A phenylalanine, next to a tryptophan on a short helix, is the landmark of this site on a VOC domain-containing protein from Actinomycetes. Nearby strands offer a mix of nonpolar and charged side chains.

The target sequence is: MPIAVTDYNHVRLTVSDIDRSRSFYDSVFGFEVAYAWDPDADEETKKALWFLFGGVIYKFGGGLLGLRPVAPSDDTFAEDRCGLDHLSFTVDTRAALEDAVKTLDELGIAHEGIKDAGPGLSIVEFRDPDNIALELSGPDK

The starting design, a 65-residue minibinder that meets the site with two helices, is: SREYTAAELDQMEAELKRDFVRRALDIIERMEQAGPQGRRALMQQGFSLLMALAAGMARLMDLRQ

Predicted complex (target, then binder):
Amino acid sequence: MPIAVTDYNHVRLTVSDIDRSRSFYDSVFGFEVAYAWDPDADEETKKALWFLFGGVIYKFGGGLLGLRPVAPSDDTFAEDRCGLDHLSFTVDTRAALEDAVKTLDELGIAHEGIKDAGPGLSIVEFRDPDNIALELSGPDK
Amino acid sequence: SREYTAAELDQMEAELKRDFVRRALDIIERMEQAGPQGRRALMQQGFSLLMALAAGMARLMDLRQ
């Protein structure tokens, strides 16, 4: 029998600069932080948090998104390498998609506006600081 | 579902973090004594434990709302 999967549990993105990435994801999405590296934690806690690699795990819409800052400082994402082509997030309404464009404009994040993605569906594409391909998917009306 | 007081949620959070620290330190100690293949398997367990901590924190954040 096929494995019965019900949902995505989490995605962890490898990034090169945690402060730069946290600034981007905080300002663009405003995700809640489920757990983050804390340099002021006691020594036992810091040792236990070794597996975080100085990163953060965000919470949104019932899912988790992690940032793991282990990439070389000069590394950049390319969708044509084996791994991730892009990561897409759902927004619930057309108004939310339009508000997202305004947010990207205010933050100076490059995009090509809202694109038709087929029947009833529109997208907005943009990049994070490591050039990771991000997408918003929402209704066209 | 059952309502929790702020004090109960604080206790649950402390227990979650304490349990994580105890289990994570055990894995790290075992990694120090393992060969390369055993170390890799233990590292994967540590990553899973970290995500379980994050999931527990997320559930507590939902309960606090």

Nothing here is measured, as every structure and outcome comes from a model. Each mutant is built from the running best, initially the starting design, and all changes are in the binder.

## Positions 38 and 51

What comes of changing glycine 38 to glutamate and methionine 51 to phenylalanine, both in helix 2? Predicted binding is stronger, and this mutant becomes the running best. Position 38 has no steady target contact before or after. The new ring keeps methionine's contacts with the target's His10, Arg12 and Ile57, though not Leu64. A rigid, flat side chain may suit these strands, but neither change is tested alone.

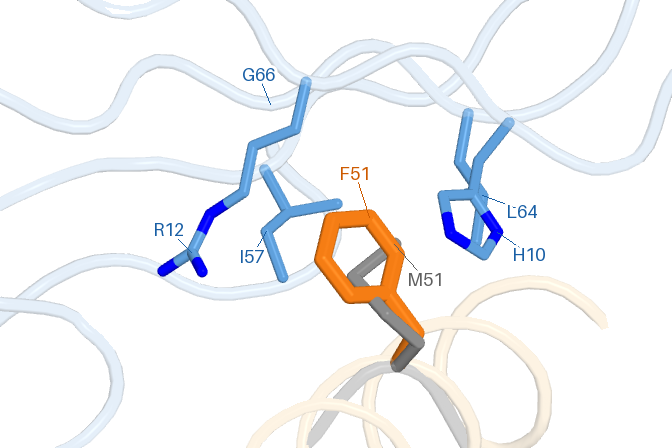
Methionine 51 (gray) to phenylalanine (orange), with the target's His10, Arg12, Ile57 and Leu64 in blue. Throughout, dashed lines are the polar contacts of just the one model drawn; the discussion ignores those that don't recur across predictions.

## Positions 46 and 61

How does helix 2 take glycine 46 to alanine and methionine 61 to phenylalanine? The modelled interaction gets much weaker, and no reliable pose emerges. In the running best, Gly46 grazes the target's Phe51, while Met61 lies against the target's Glu32 and Lys59. Either replacement might crowd its neighbours.

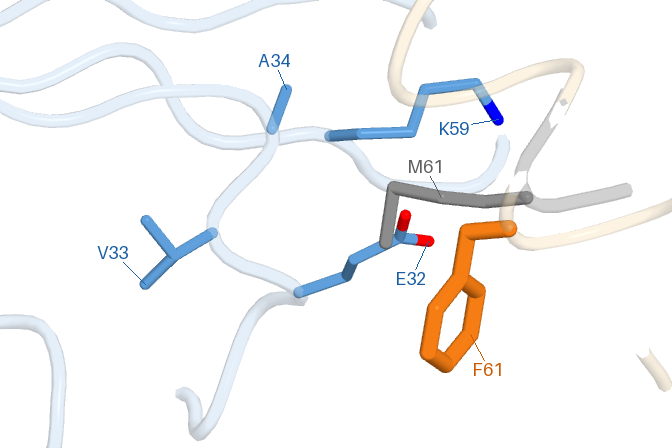
Methionine 61 to phenylalanine, with the target's Glu32, Val33, Ala34 and Lys59.

## Positions 25 and 62

What about leucine 25 to tyrosine with aspartate 62 to asparagine? The pair is predicted to weaken binding greatly. On helix 1, Tyr25 retains contact with the target's Glu44, Lys47 and Ala48 and adds a hydrogen bond to Glu44's backbone. Position 62 trades its salt bridge with the target's Lys59 for a hydrogen bond, so the lost charge may outweigh the gain.

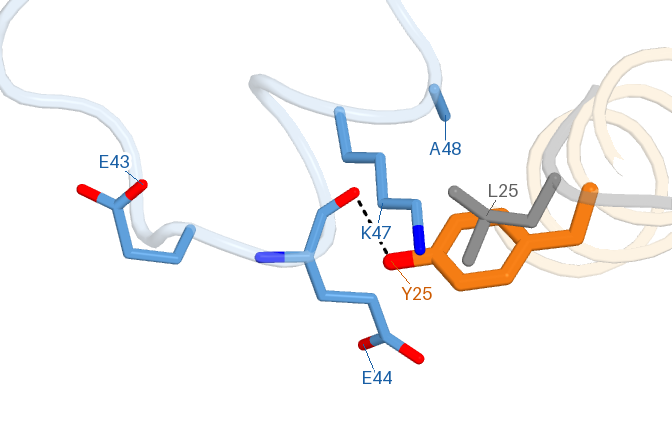
Leucine 25 to tyrosine, beside the target's Glu44, Lys47 and Ala48.

## Positions 20 and 47

Does it help to change phenylalanine 20 to arginine and phenylalanine 47 to alanine? Predicted binding is far weaker, and the binder cannot be placed with confidence. The first ring rests on the target's Ala48 and Leu49, the second on its Arg12, Phe51 and Phe53. Removing both probably strips nonpolar packing from each helix.

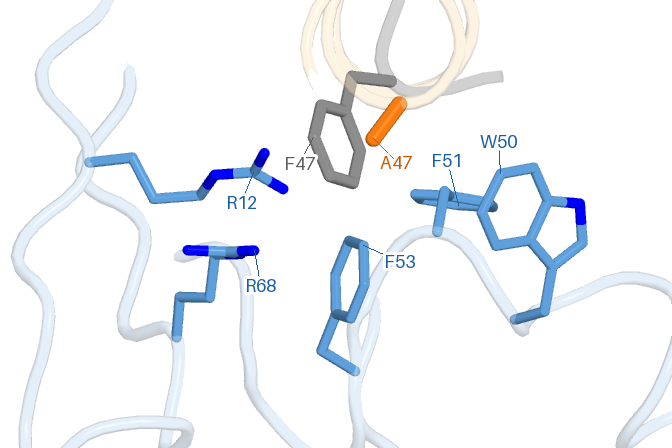
Phenylalanine 47 to alanine, with the target's Arg12, Phe51 and Phe53.

## Positions 24, 47 and 50

What follows from alanine 24 to methionine, phenylalanine 47 to tyrosine and leucine 50 to aspartate? The modelled interaction weakens sharply. Position 24 keeps its partners, while position 47 loses the target's Arg12. Asp50 forms a salt bridge with that arginine but gives up leucine's contacts with the target's Phe51 and Ile57. A charge in this greasy patch may cost more than the bridge repays.

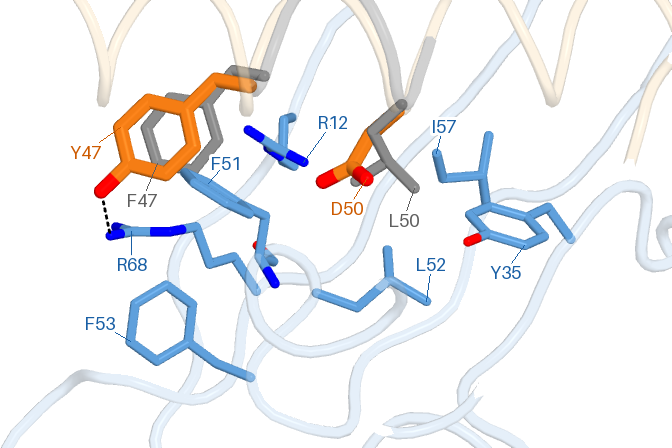
Leucine 50 to aspartate and phenylalanine 47 to tyrosine, with the target's Arg12, Phe51, Leu52 and Ile57.

## Positions 43, 47 and 49

How do methionine 43 to glutamine, phenylalanine 47 to glutamate and leucine 49 to alanine fare? They are predicted to strengthen binding, and all three enter the running best. Gln43 lies on the target's Trp50 and Phe51 just as methionine does, and position 49 has no lasting contact either way. Glu47 still touches the target's Phe51 and replaces packing against its Arg12 with a salt bridge. That pairing is a plausible contributor, though it is not isolated here.

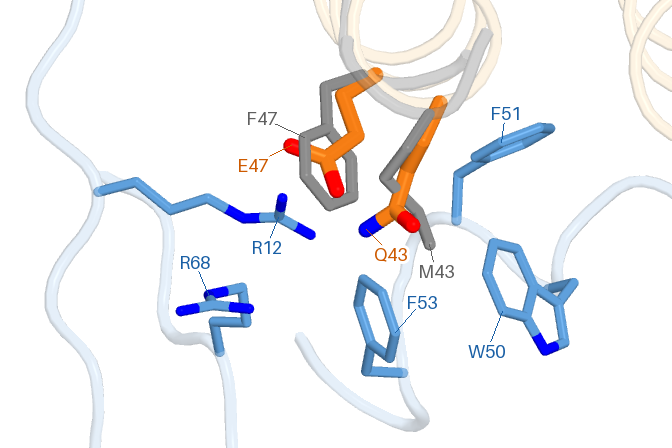
Phenylalanine 47 to glutamate and methionine 43 to glutamine, with the target's Arg12, Trp50 and Phe51.

## Positions 43 and 54

What happens with glutamine 43 to phenylalanine and alanine 54 to leucine? Predicted binding is much weaker. Both reach further, Phe43 adding the target's Phe53 and Leu54 adding its His10 and Arg12. Yet the binder's Phe20, Leu25 and Ile27 each lose a partner, suggesting that the extra bulk alters how helix 1 sits.

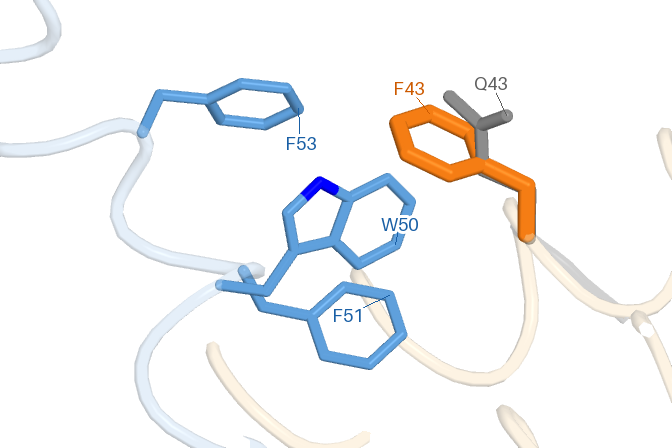
Glutamine 43 to phenylalanine by the target's Trp50, Phe51 and Phe53, with the old binder laid onto the new pose.

## Positions 17 and 54

Is anything gained by lysine 17 to valine and alanine 54 to valine? The modelled interaction gets far weaker, leaving no dependable pose. In the running best, Lys17 leans on the target's Tyr35 and Ala54 on its Ile57. Valine may be too short for the first spot or too wide for the second, and its branching generally suits helices poorly.

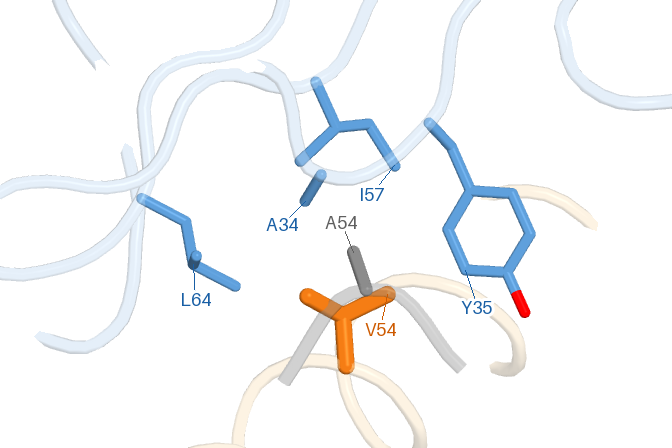
Alanine 54 to valine, with the target's Tyr35, Ile57 and Leu64.

## Positions 43 and 53

Where do glutamine 43 to tyrosine and leucine 53 to tryptophan lead? They are predicted to weaken binding. Tyr43 gains the target's Phe53 and a hydrogen bond to its Arg68, while Trp53 spans its Tyr35 and Leu49. Meanwhile the binder's Lys17 and Phe20 lose those last two partners, so the tryptophan may be displacing useful packing.

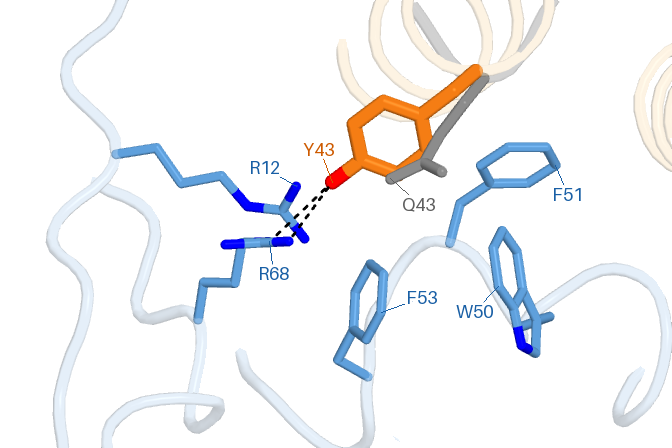
Glutamine 43 to tyrosine, with the target's Trp50, Phe51, Phe53 and Arg68.

## Positions 46, 51 and 57

What if helix 2 takes glycine 46 to tryptophan, phenylalanine 51 to threonine and methionine 57 to tyrosine? Predicted binding is far weaker, with the pose too uncertain to read contacts from. Threonine probably cannot cover the target's His10, Arg12, Ile57 and Leu64 as the ring does. The other changes add bulk near the target's Phe51 and Ala34.

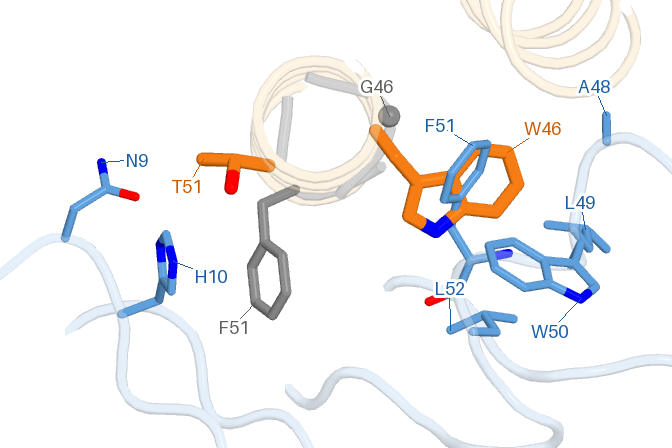
Phenylalanine 51 to threonine and glycine 46 to tryptophan, laid onto the earlier pose, with the target's His10, Leu49 and Phe51.

## Positions 43, 47 and 51

How about glutamine 43 to arginine, glutamate 47 to lysine and phenylalanine 51 to leucine? The modelled interaction becomes much weaker. Arg43 only brushes the target's Trp50 and Phe51, and Leu51 misses its Leu64. The lysine forfeits the bridge to the target's Arg12 and sits near its Arg68, where positive charges likely repel.

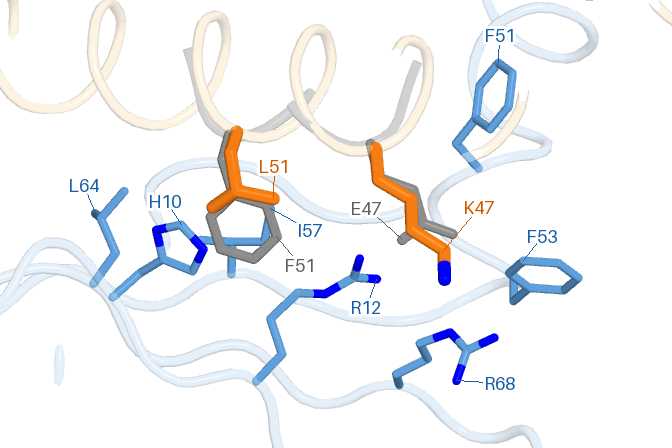
Phenylalanine 51 to leucine and glutamate 47 to lysine, with the target's Arg12, Leu64 and Arg68.

## Positions 20 and 46

What is the effect of phenylalanine 20 to leucine plus glycine 46 to tryptophan? Together they are predicted to weaken binding greatly. Leu20 lets go of the target's Ala48 and Leu49. Trp46 hydrogen-bonds to that alanine's backbone and meets the target's Leu49 and Phe51, but the binder's Ala24 and Ile27 lose this phenylalanine. The new contacts apparently cannot replace those of helix 1.

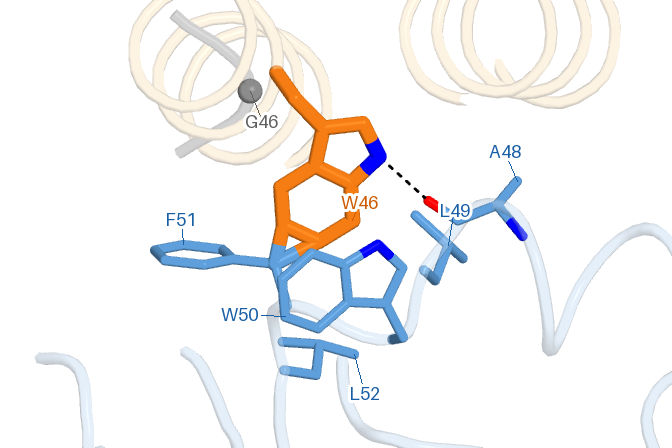
Glycine 46 to tryptophan, with the target's Ala48, Leu49 and Phe51.

## Positions 27 and 47

Do isoleucine 27 to threonine and glutamate 47 to asparagine make a difference? Predicted binding is weaker. Thr27 still touches the target's Phe51, whereas Asn47 loses that ring and offers the target's Arg12 a hydrogen bond in place of a salt bridge. This fits a preference for negative charge, although the smaller threonine may also matter.

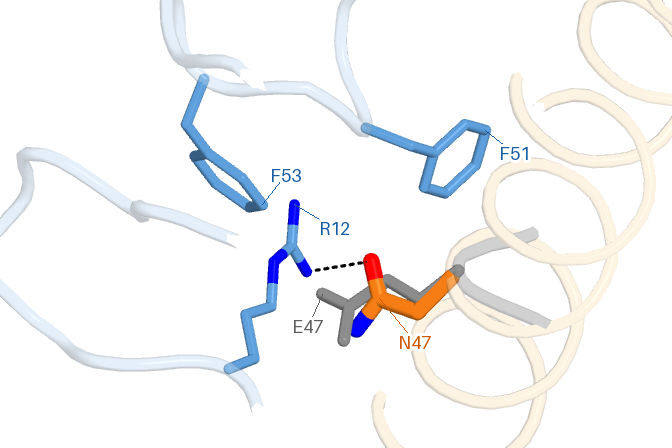
Glutamate 47 to asparagine, with the target's Arg12, Phe51 and Phe53.

## Positions 20, 51 and 54

What results from phenylalanine 20 to methionine, phenylalanine 51 to asparagine and alanine 54 to valine? The modelled interaction gets far weaker, and the binder shifts. Met20 merely skims the target's Leu52, as Asn51 does its Arg12. Position 54 moves from the target's Ile57 to its His10. Losing both rings may remove the surfaces that seat the helices.

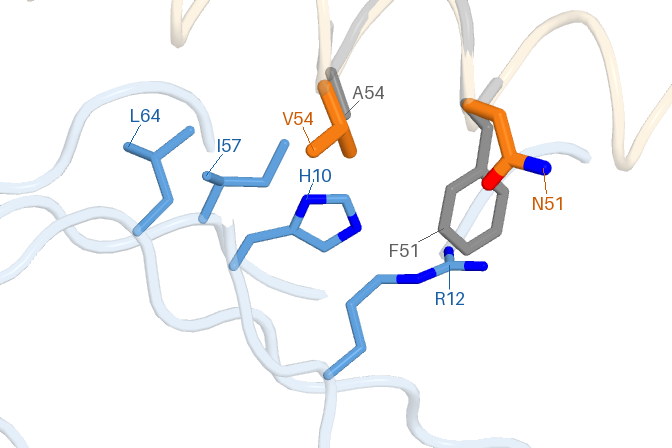
Phenylalanine 51 to asparagine and alanine 54 to valine by the target's His10, Arg12 and Ile57, with the old binder laid onto the new pose.

## Positions 25 and 61

How does the design respond to leucine 25 to glutamate and methionine 61 to arginine? Its predicted binding is weaker. Arg61 gains a salt bridge with the target's Glu32 and hydrogen bonds to the backbone of its Val33 and Ala34, but the binder's Asp62 loses its bridge to the target's Lys59. Glu25 keeps only the target's Glu44, a like charge. These costs seem to outweigh the new bonds.

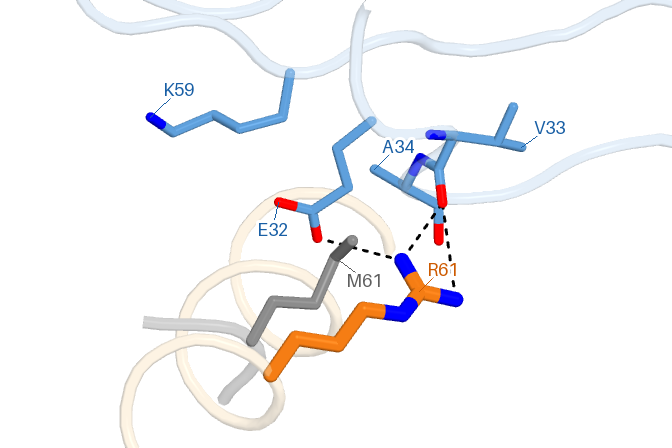
Methionine 61 to arginine, with the target's Glu32, Val33, Ala34 and Lys59.

## Positions 20, 25 and 54

What of phenylalanine 20 to methionine, leucine 25 to glutamine and alanine 54 to histidine? This set is predicted to weaken binding severely and yields no trustworthy pose. The first two changes may loosen packing around the target's Ala48, while histidine may not fit where alanine meets the target's Ile57.

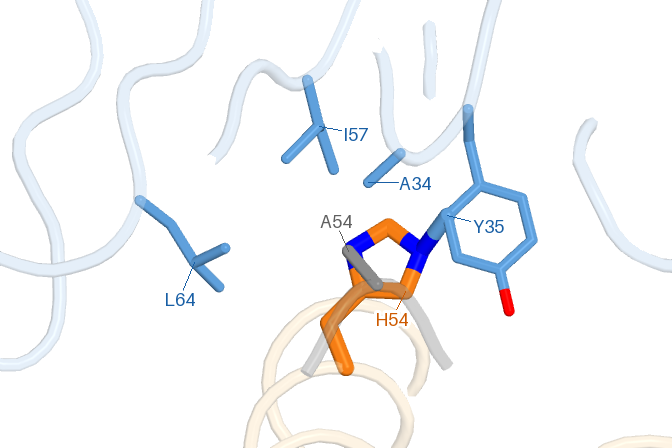
Alanine 54 to histidine, with the target's Tyr35, Ile57 and Leu64.

## Positions 25 and 47

Which way do leucine 25 to alanine and glutamate 47 to phenylalanine move things? The modelled interaction gets much weaker. Ala25 falls short of the target's Glu44, Lys47 and Ala48. Phe47 touches the target's Arg12, Phe51, Phe53 and Arg68 but cannot form a salt bridge. Its wider reach apparently fails to offset the missing charge and leucine.

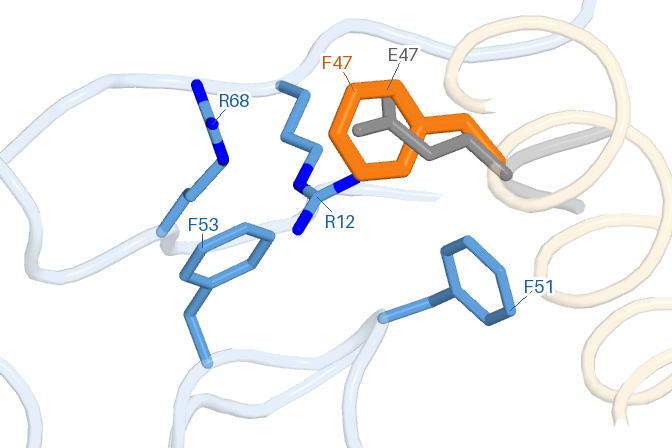
Glutamate 47 to phenylalanine, with the target's Arg12, Phe51, Phe53 and Arg68.

## Positions 17, 25 and 51

What do lysine 17 to alanine, leucine 25 to glutamate and phenylalanine 51 to methionine bring? Predicted binding is weaker. Ala17 loses the target's Tyr35, and Glu25 again sits by its negative Glu44. Met51 keeps the ring's partners, and the binder's Glu47 even adds a bridge to the target's Arg68, so the contacts point tentatively to helix 1.

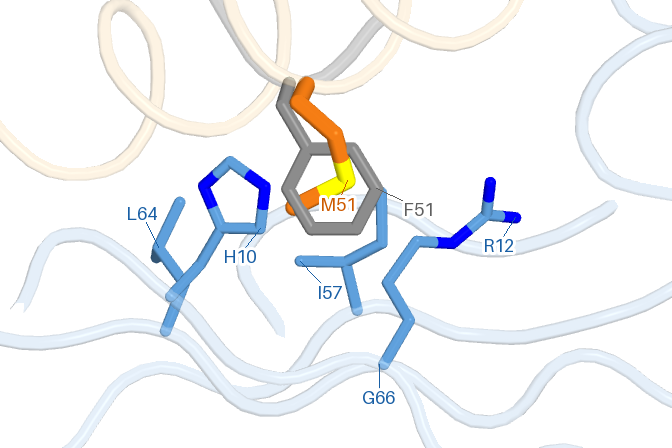
Phenylalanine 51 to methionine, with the target's His10, Arg12, Ile57 and Leu64.

## Positions 27, 31 and 43

How do isoleucine 27 to glutamine, methionine 31 to glutamate and glutamine 43 to valine turn out? The modelled interaction is far weaker, without a convincing pose. All three original residues touch the target's Phe51, and the last two also meet its Trp50. Polar groups at 27 and 31 probably make a poor cover for these rings.

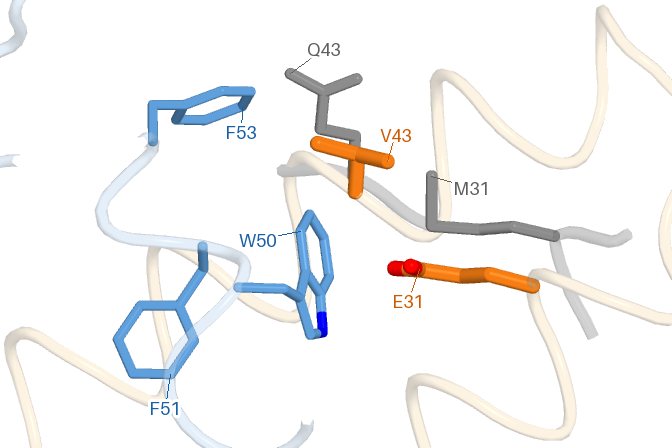
Glutamine 43 to valine and methionine 31 to glutamate, with the target's Trp50, Phe51 and Phe53.

## What the predictions favor

The best design overall is the sixth mutant, with predicted binding far stronger than the start's and a confidently modelled interface. It carries glycine 38 to glutamate, methionine 43 to glutamine, phenylalanine 47 to glutamate, leucine 49 to alanine and methionine 51 to phenylalanine.

Its sequence is: SREYTAAELDQMEAELKRDFVRRALDIIERMEQAGPQERRALQQQGESALFALAAGMARLMDLRQ

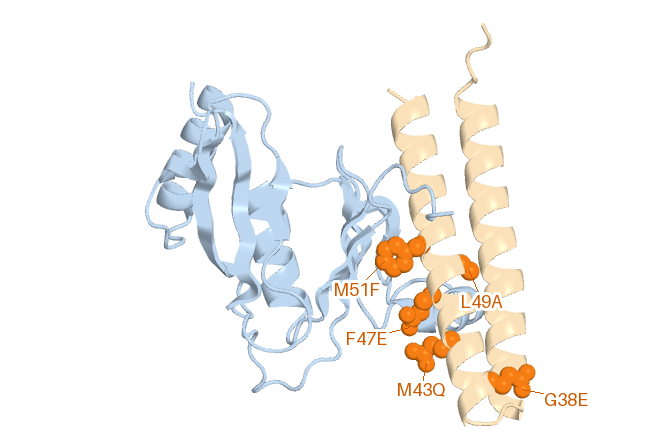
The final complex, with the target pale blue, the binder pale orange and side chains that differ from the start as orange spheres.

Since every mutant combines changes, preferences at single positions are inferences. The predictions favor a nonpolar face on helix 1, with Phe20, Val21 and Leu25 along the target's helix. The binder's Ala24, Ile27, Ile28 and Met31, joined by Leu50 from helix 2, surround the target's Phe51. Over the strands, the favored binder has an aromatic ring at 51 and two acidic residues, Glu47 for the target's Arg12 and Asp62 for its Lys59.

The predictions argue against enlarging the binder's Gly46 or Ala54, replacing its Phe20 or Leu25, or putting an aromatic ring at 43, a positive charge at 47 or a negative one at 25 or 50. They favor keeping the nonpolar packing and both salt bridges intact over adding contacts at their expense.